A tyrosine on one of the target's helices lay at the edge of the binding site, beside a hydrophobic patch of leucine, alanine and valine. The target was an NTP-binding protein from Sutterellaceae, possibly a single domain of it, and the binder was a 113-residue nanobody. All structures were computed, and each mutation's effect was inferred from prediction rather than measured.

Target sequence: MKIDQETVTFEDIGHWEELAKRALGQSDAVFDCSGVRNADSALLALILKWLQQAQQQKLQAKIVNLPEGMWSLAKLYGVRELIRPYCEKTSTAQI

Starting nanobody: QVQLQESGGGLVQAGGSLRLSCAASGNISSIYVMGWYRQAPGKEREFVAAIFKDGFALYADSVKGRFTISRDNAKNTVYLQMNSLKPEDTAVYYCASNFGDYWGQGTQVTVSS

Numbering runs sequentially along each chain, not by an antibody scheme. Every mutation was in the nanobody, and three-letter names such as Tyr77 denote target residues unless assigned to the binder. Each mutant was built on and compared with the baseline, the best design up to that point.

The first mutant changed serine 29 to tyrosine and valine 33 to proline in CDR1, leucine 58 to isoleucine in CDR2, and aspartate 101 to glutamate in CDR3. The serine and valine had no steady contacts, the leucine lay against Leu48, and the aspartate hydrogen-bonded to Ser41. Predicted affinity was essentially unchanged. The pose shifted: the proline reached Phe10 and the isoleucine added Gln52, while the binder's Tyr32 lost its bond to Glu17. Gains and losses may have cancelled.

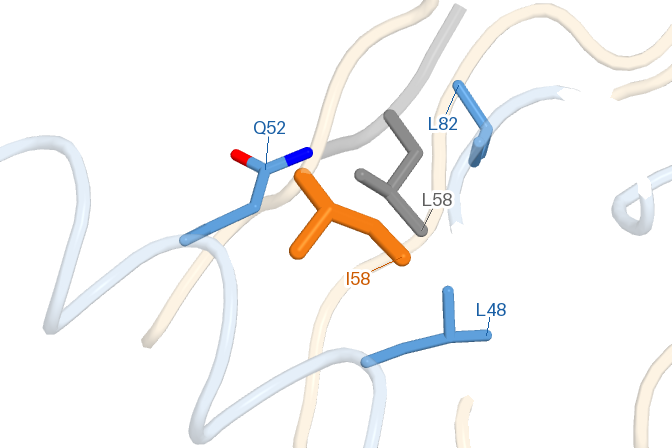
Leucine 58 to isoleucine near Leu48 and Gln52, with the old side chain gray, the new one orange and target residues blue. Only one of the repeated predictions is pictured each time, with dashes for its possible hydrogen bonds; the discussion ignores those that don't recur across predictions.

Tyrosine 32 to aspartate was paired with glycine 100 to alanine. The tyrosine covered Phe10, Ile13, Glu17 and Ala45 and hydrogen-bonded to Glu17, while the glycine grazed Tyr77. This was a poorer predicted binder. The alanine rested against Tyr77, but the aspartate kept only Phe10, probably being too short and polar to replace the ring.

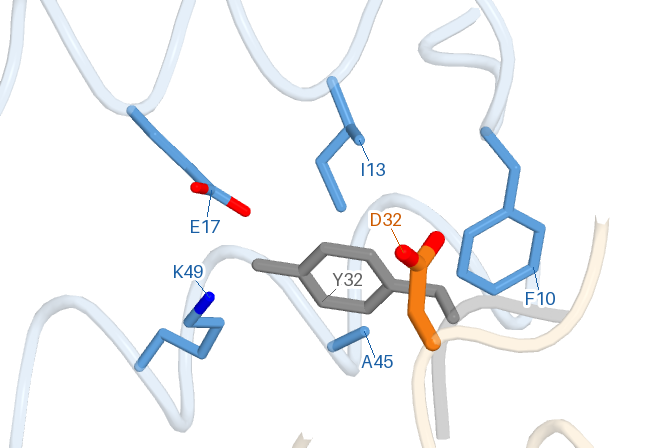
Tyrosine 32 to aspartate, with Phe10, Ile13 and Glu17.

Another mutant combined serine 30 to histidine, phenylalanine 52 to leucine, phenylalanine 56 to isoleucine and glycine 100 to aspartate. The serine and glycine brushed Phe10 and Tyr77 respectively, while both CDR2 rings touched Lys49, with 52 also on Ala45 and 56 on Gln52. Predicted affinity decreased. The histidine met Glu11 and the aspartate bonded to Tyr77, but the leucine hardly reached the target and the isoleucine kept only Gln52. Thinner packing around Lys49 may have outweighed the additions.

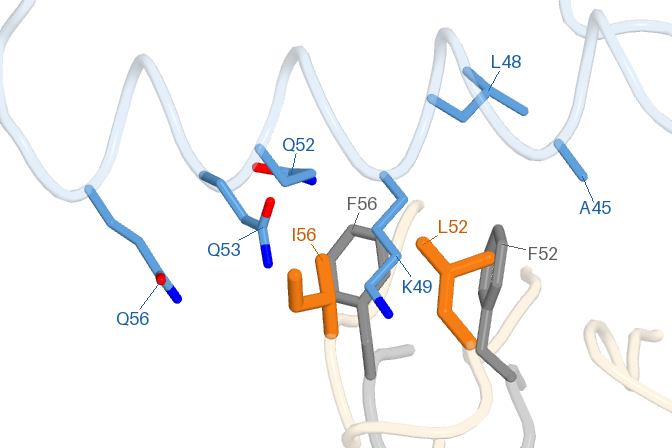
Phenylalanine 52 to leucine and phenylalanine 56 to isoleucine, near Ala45, Lys49 and Gln52.

Tyrosine 32 to lysine and phenylalanine 99 to aspartate were tried with leucine 58 to isoleucine and aspartate 101 to glutamate. Besides the contacts already described, this involved the CDR3 ring lying across Leu44, Ala45, Leu48, Tyr77 and Val79. Predicted affinity fell sharply, and no reliable pose emerged. Two aromatic contacts had been traded for charges, though the blame could not be divided.

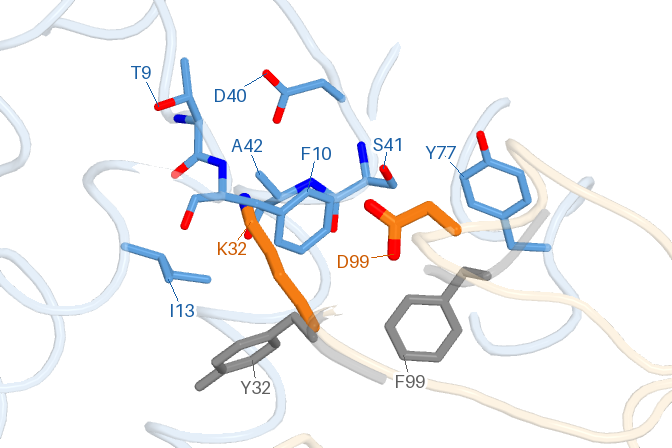
Phenylalanine 99 to aspartate and tyrosine 32 to lysine, laid onto the earlier pose near Phe10, Ile13 and Tyr77.

Asparagine 98 to phenylalanine altered a CDR3 residue that touched Phe10. The mutant was about as good a predicted binder as the baseline. The new ring lay on Tyr77 and Val79, while the binder's Phe99 left Leu48 for Phe10 and Ser41, suggesting that packing had merely been redistributed.

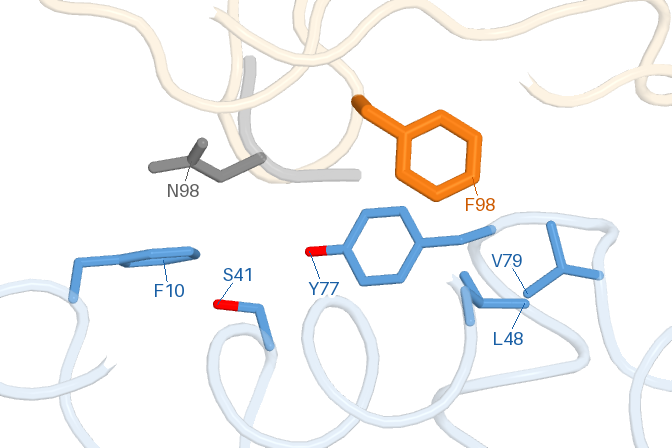
Asparagine 98 to phenylalanine, with Phe10, Tyr77 and Val79.

Tyrosine 32 to aspartate returned alongside phenylalanine 56 to leucine, replacing the rings by Glu17 and Gln52 respectively. Predicted affinity dropped. The leucine preserved both Lys49 and Gln52 contacts, whereas the aspartate again held only Phe10, making position 32 the likelier cause.

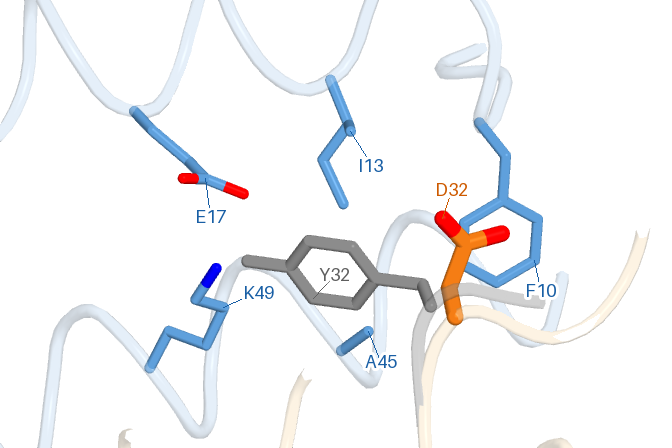
Tyrosine 32 to aspartate beside Phe10, Glu17 and Ala45.

Phenylalanine 99 to aspartate was then tested alone, at the hydrophobic patch beside Tyr77. It gave a far poorer predicted binder, which could not be placed with confidence. Burying a carboxylate there would presumably strip its water without supplying a compensating partner.

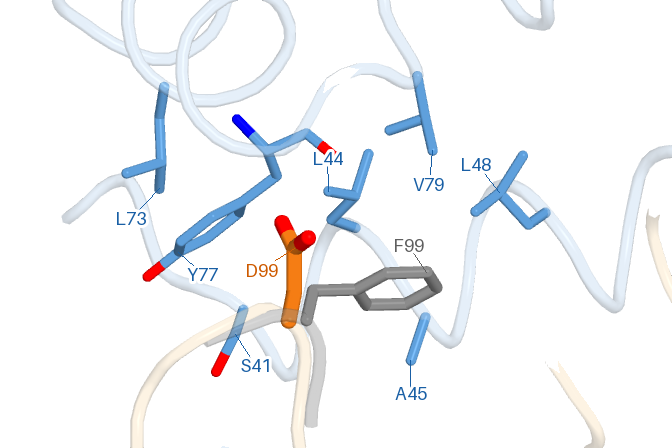
Phenylalanine 99 to aspartate, laid onto the earlier pose by Leu44, Leu48 and Tyr77.

Aspartate 101 to methionine replaced the side chain bonded to Ser41. Predicted affinity held level. The methionine leaned on Phe10 instead, so the hydrogen bond appeared replaceable.

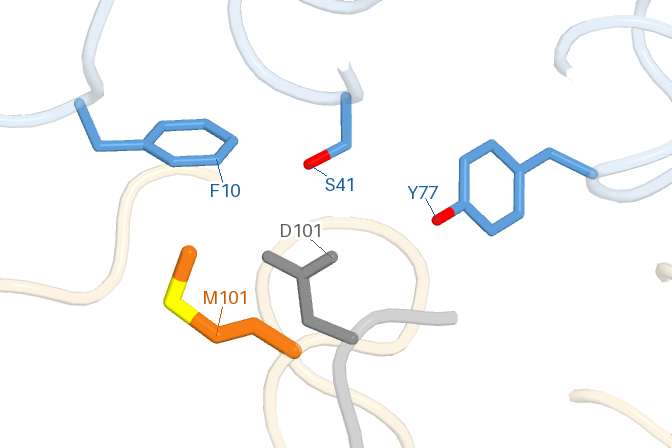
Aspartate 101 to methionine, with Phe10, Ser41 and Tyr77.

Tyrosine 32 to isoleucine came with aspartate 54 to glutamine, altering the partner of Glu17 and a CDR2 salt bridge to Lys49. The result was a much poorer predicted binder with no dependable pose. Neither polar link could survive as it was, and their separate costs remained unknown.

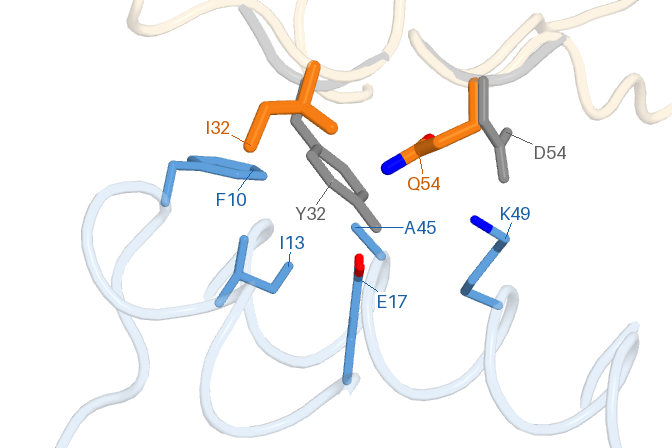
Tyrosine 32 to isoleucine and aspartate 54 to glutamine, laid onto the earlier pose near Glu17 and Lys49.

Tyrosine 32 to leucine, on its own, changed the residue spanning Phe10, Ile13, Glu17 and Ala45. Predicted affinity decreased. Leucine retained Phe10 and Ile13 but missed the other two, which suggested that the tyrosine's reach and hydroxyl mattered beyond simple hydrophobicity.

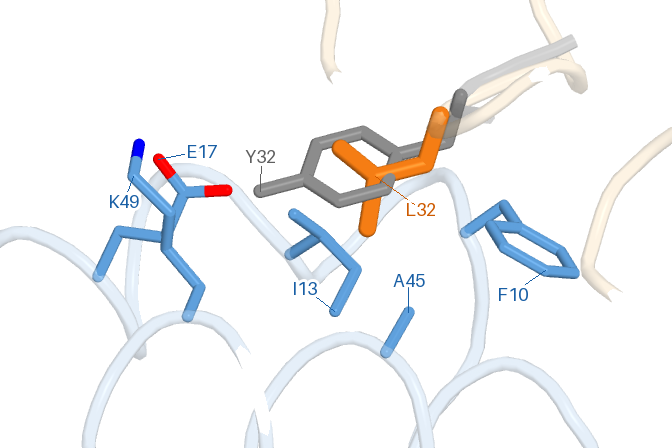
Tyrosine 32 to leucine, with Phe10, Ile13 and Glu17.

Phenylalanine 56 to valine shrank the residue lying on Lys49 and Gln52. Predicted affinity increased, and this mutant became the baseline. Valine kept both contacts and the binder's Leu58 gained Gln52, although CDR3 lost its Leu44 contact and Ser41 bond. The smaller side chain may have let CDR2 settle closer, but the contacts did not clearly explain the gain.

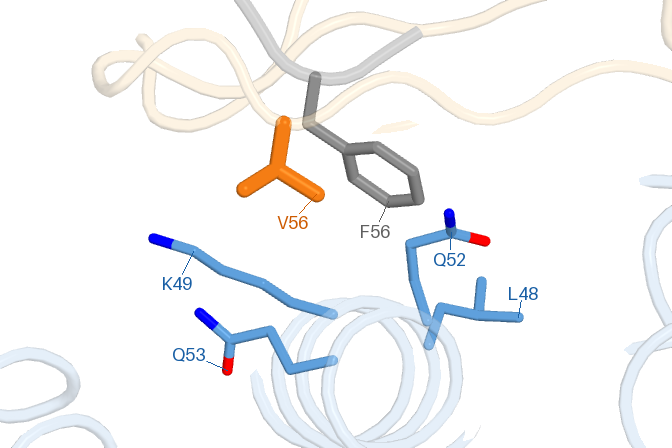
Phenylalanine 56 to valine beside Lys49 and Gln52.

The next mutant combined phenylalanine 52 to tyrosine, lysine 53 to arginine, phenylalanine 99 to valine and aspartate 101 to glutamate. Position 52 touched Ala45 and Lys49, 53 had no steady partner, 99 covered Ala45, Leu48 and Tyr77, and 101 only skimmed the target. It was a better predicted binder, and all four mutations entered the baseline.

The tyrosine bonded to the backbone of Ala45 and Lys49, the valine contacted Leu44, Ala45 and Tyr77, the glutamate touched Phe10, and the arginine stayed free. In the binder's framework, Glu44 formed a salt bridge with Lys75 and Phe47 made a backbone hydrogen bond with Gly78, while its Tyr37 lost a bond to Tyr77. A smaller residue at 99 may have allowed this reseating, but no mutation was isolated.

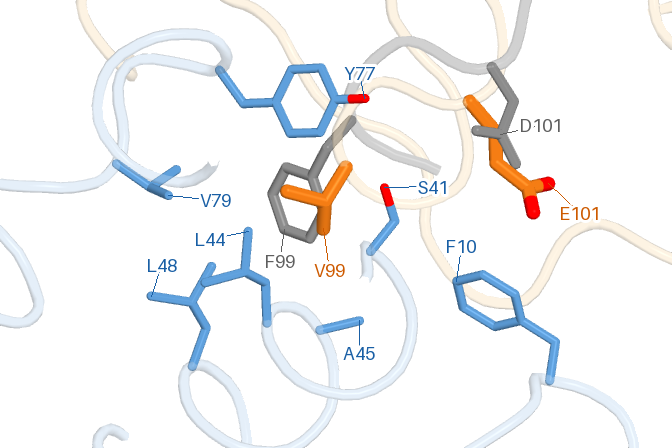
Phenylalanine 99 to valine and aspartate 101 to glutamate, near Phe10, Leu44 and Tyr77.

Valine 33 to histidine changed a residue that just grazed Ala45. Predicted affinity decreased steeply. The histidine made no steady contact, so the contacts left the loss unexplained. Its bulk may have disturbed neighbouring loops in a way the earlier, compact proline had not.

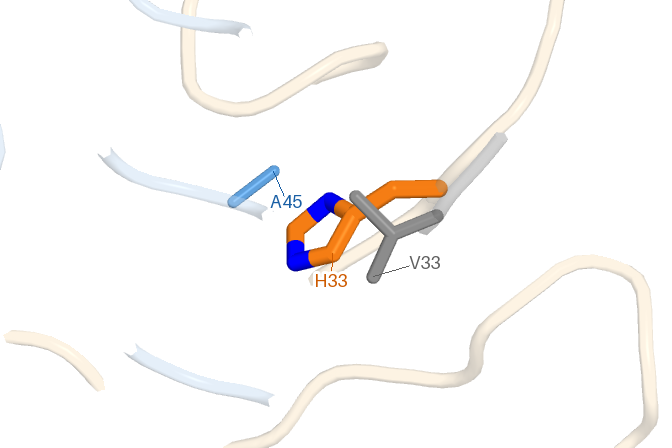
Valine 33 to histidine near Ala45.

Tyrosine 32 to alanine was joined by valine 99 to tryptophan, the residues facing Glu17 and the Leu44 patch respectively. This mutant was a poorer predicted binder. Tryptophan added Leu48 and a bond to the Ser41 backbone, but alanine kept only Phe10, and the framework links to Lys75 and Gly78 disappeared. Either mutation could have contributed.

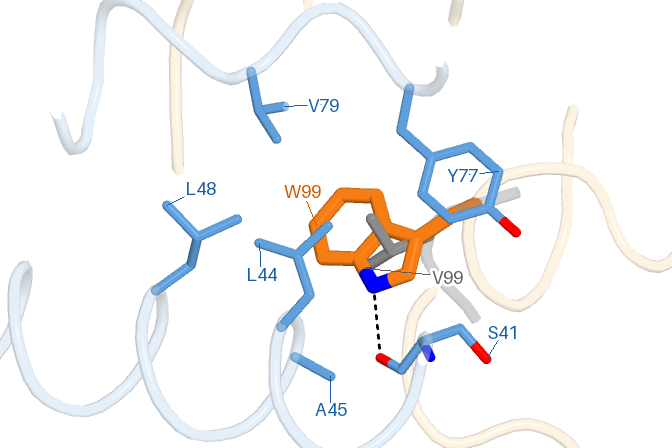
Valine 99 to tryptophan among Ser41, Leu44, Leu48 and Tyr77.

Tyrosine 52 to phenylalanine and glutamate 101 to aspartate restored two starting residues, replacing the side chains bonded to the helix backbone and touching Phe10. Predicted affinity rose, giving a new baseline. The phenylalanine lay on Leu48 and Lys49, the aspartate regained Ser41, and the binder's Arg45 met Gly78. The tyrosine's hydrogen bonds were apparently dispensable, though neither reversal could take sole credit.

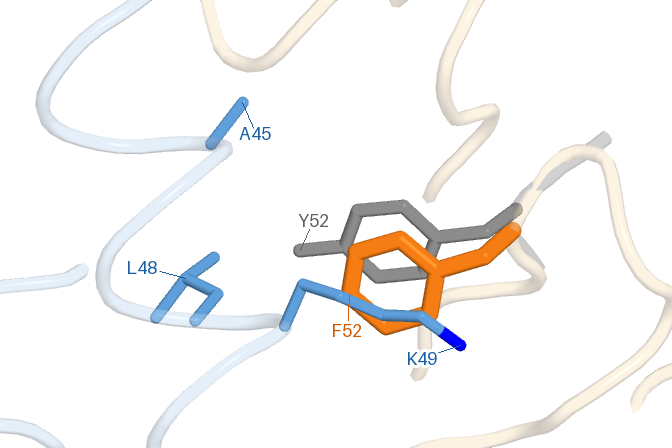
Tyrosine 52 to phenylalanine, with Ala45, Leu48 and Lys49.

Tyrosine 32 to arginine was combined with aspartate 54 to serine. The tyrosine still bonded to Glu17, and the aspartate paired with Lys49 while lying near the like charge of Glu17. A far poorer predicted binder resulted, without a trustworthy pose. Any relief of repulsion seemingly failed to repay the loss of ring and salt bridge.

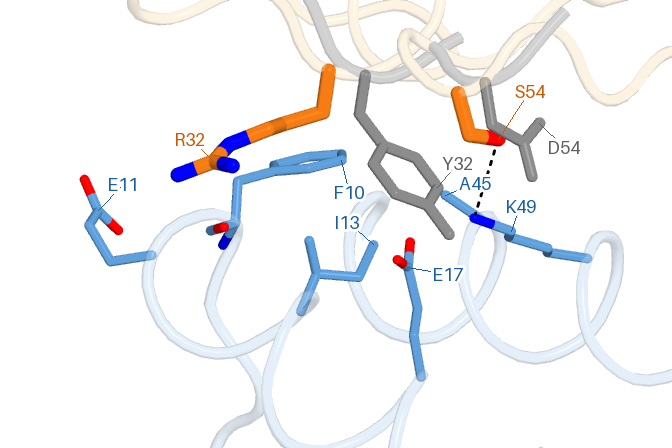
Tyrosine 32 to arginine and aspartate 54 to serine, near Glu17 and Lys49.

Tyrosine 32 to arginine was also tried with aspartate 101 to asparagine, changing the partners of Glu17 and Ser41. Predicted affinity decreased greatly. The arginine touched Phe10 and Ile13 and formed a salt bridge with Glu17, but missed Ala45. The asparagine barely reached the target, and the binder's Glu44 lost a salt bridge to Arg80. Since position 101 had tolerated other changes, a flexible cation was probably a poor substitute for the ring.

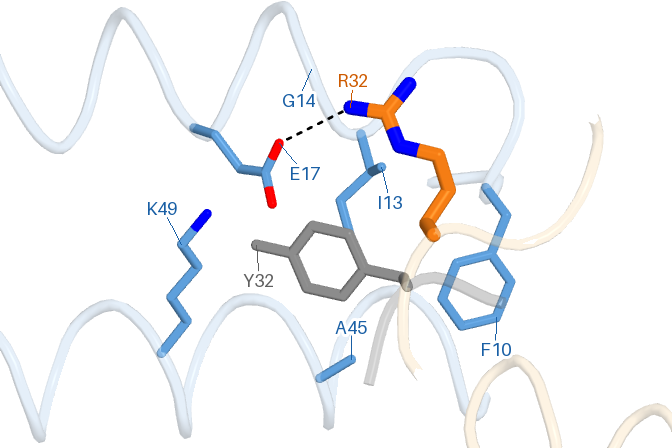
Tyrosine 32 to arginine, with Phe10, Ile13, Glu17 and Ala45.

The best design overall was the baseline formed by the two reversals. It differed from the start by lysine 53 to arginine, phenylalanine 56 to valine and phenylalanine 99 to valine, and was a far better predicted binder with a confidently modelled interface.

Final nanobody: QVQLQESGGGLVQAGGSLRLSCAASGNISSIYVMGWYRQAPGKEREFVAAIFRDGVALYADSVKGRFTISRDNAKNTVYLQMNSLKPEDTAVYYCASNVGDYWGQGTQVTVSS

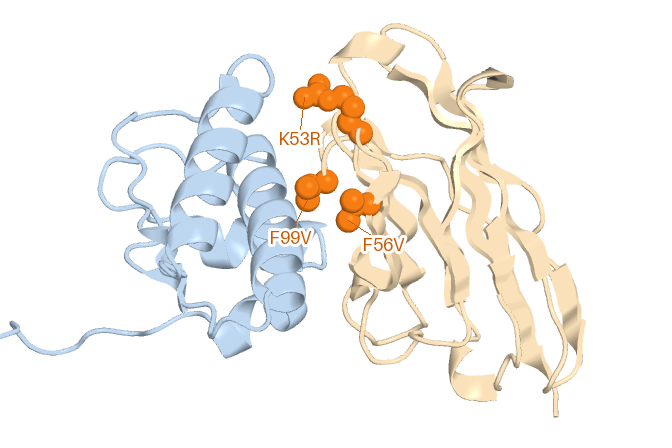
The final complex, with the target pale blue, the binder pale orange and side chains differing from the start as orange spheres.

The predictions favored tyrosine at binder position 32, covering Phe10, Ile13 and Ala45 while bonding to Glu17; every mutant that replaced it fared worse. They favored a hydrophobic residue at 99 against Leu44, Ala45 and Tyr77, where valine sufficed and aspartate should be avoided. In CDR2 they favored phenylalanine at 52 and leucine at 58 over Leu48, valine at 56 by Gln52, and aspartate at 54 opposite Lys49, although that aspartate was never changed alone. The framework completed the preferred interface, with the binder's Glu44 pairing with Lys75 and Arg80, its Phe47 on Val79 and Leu82, and its Trp103 on Tyr77. Positions 98 and 101 allowed some latitude, whereas histidine at 33 was strongly disfavored.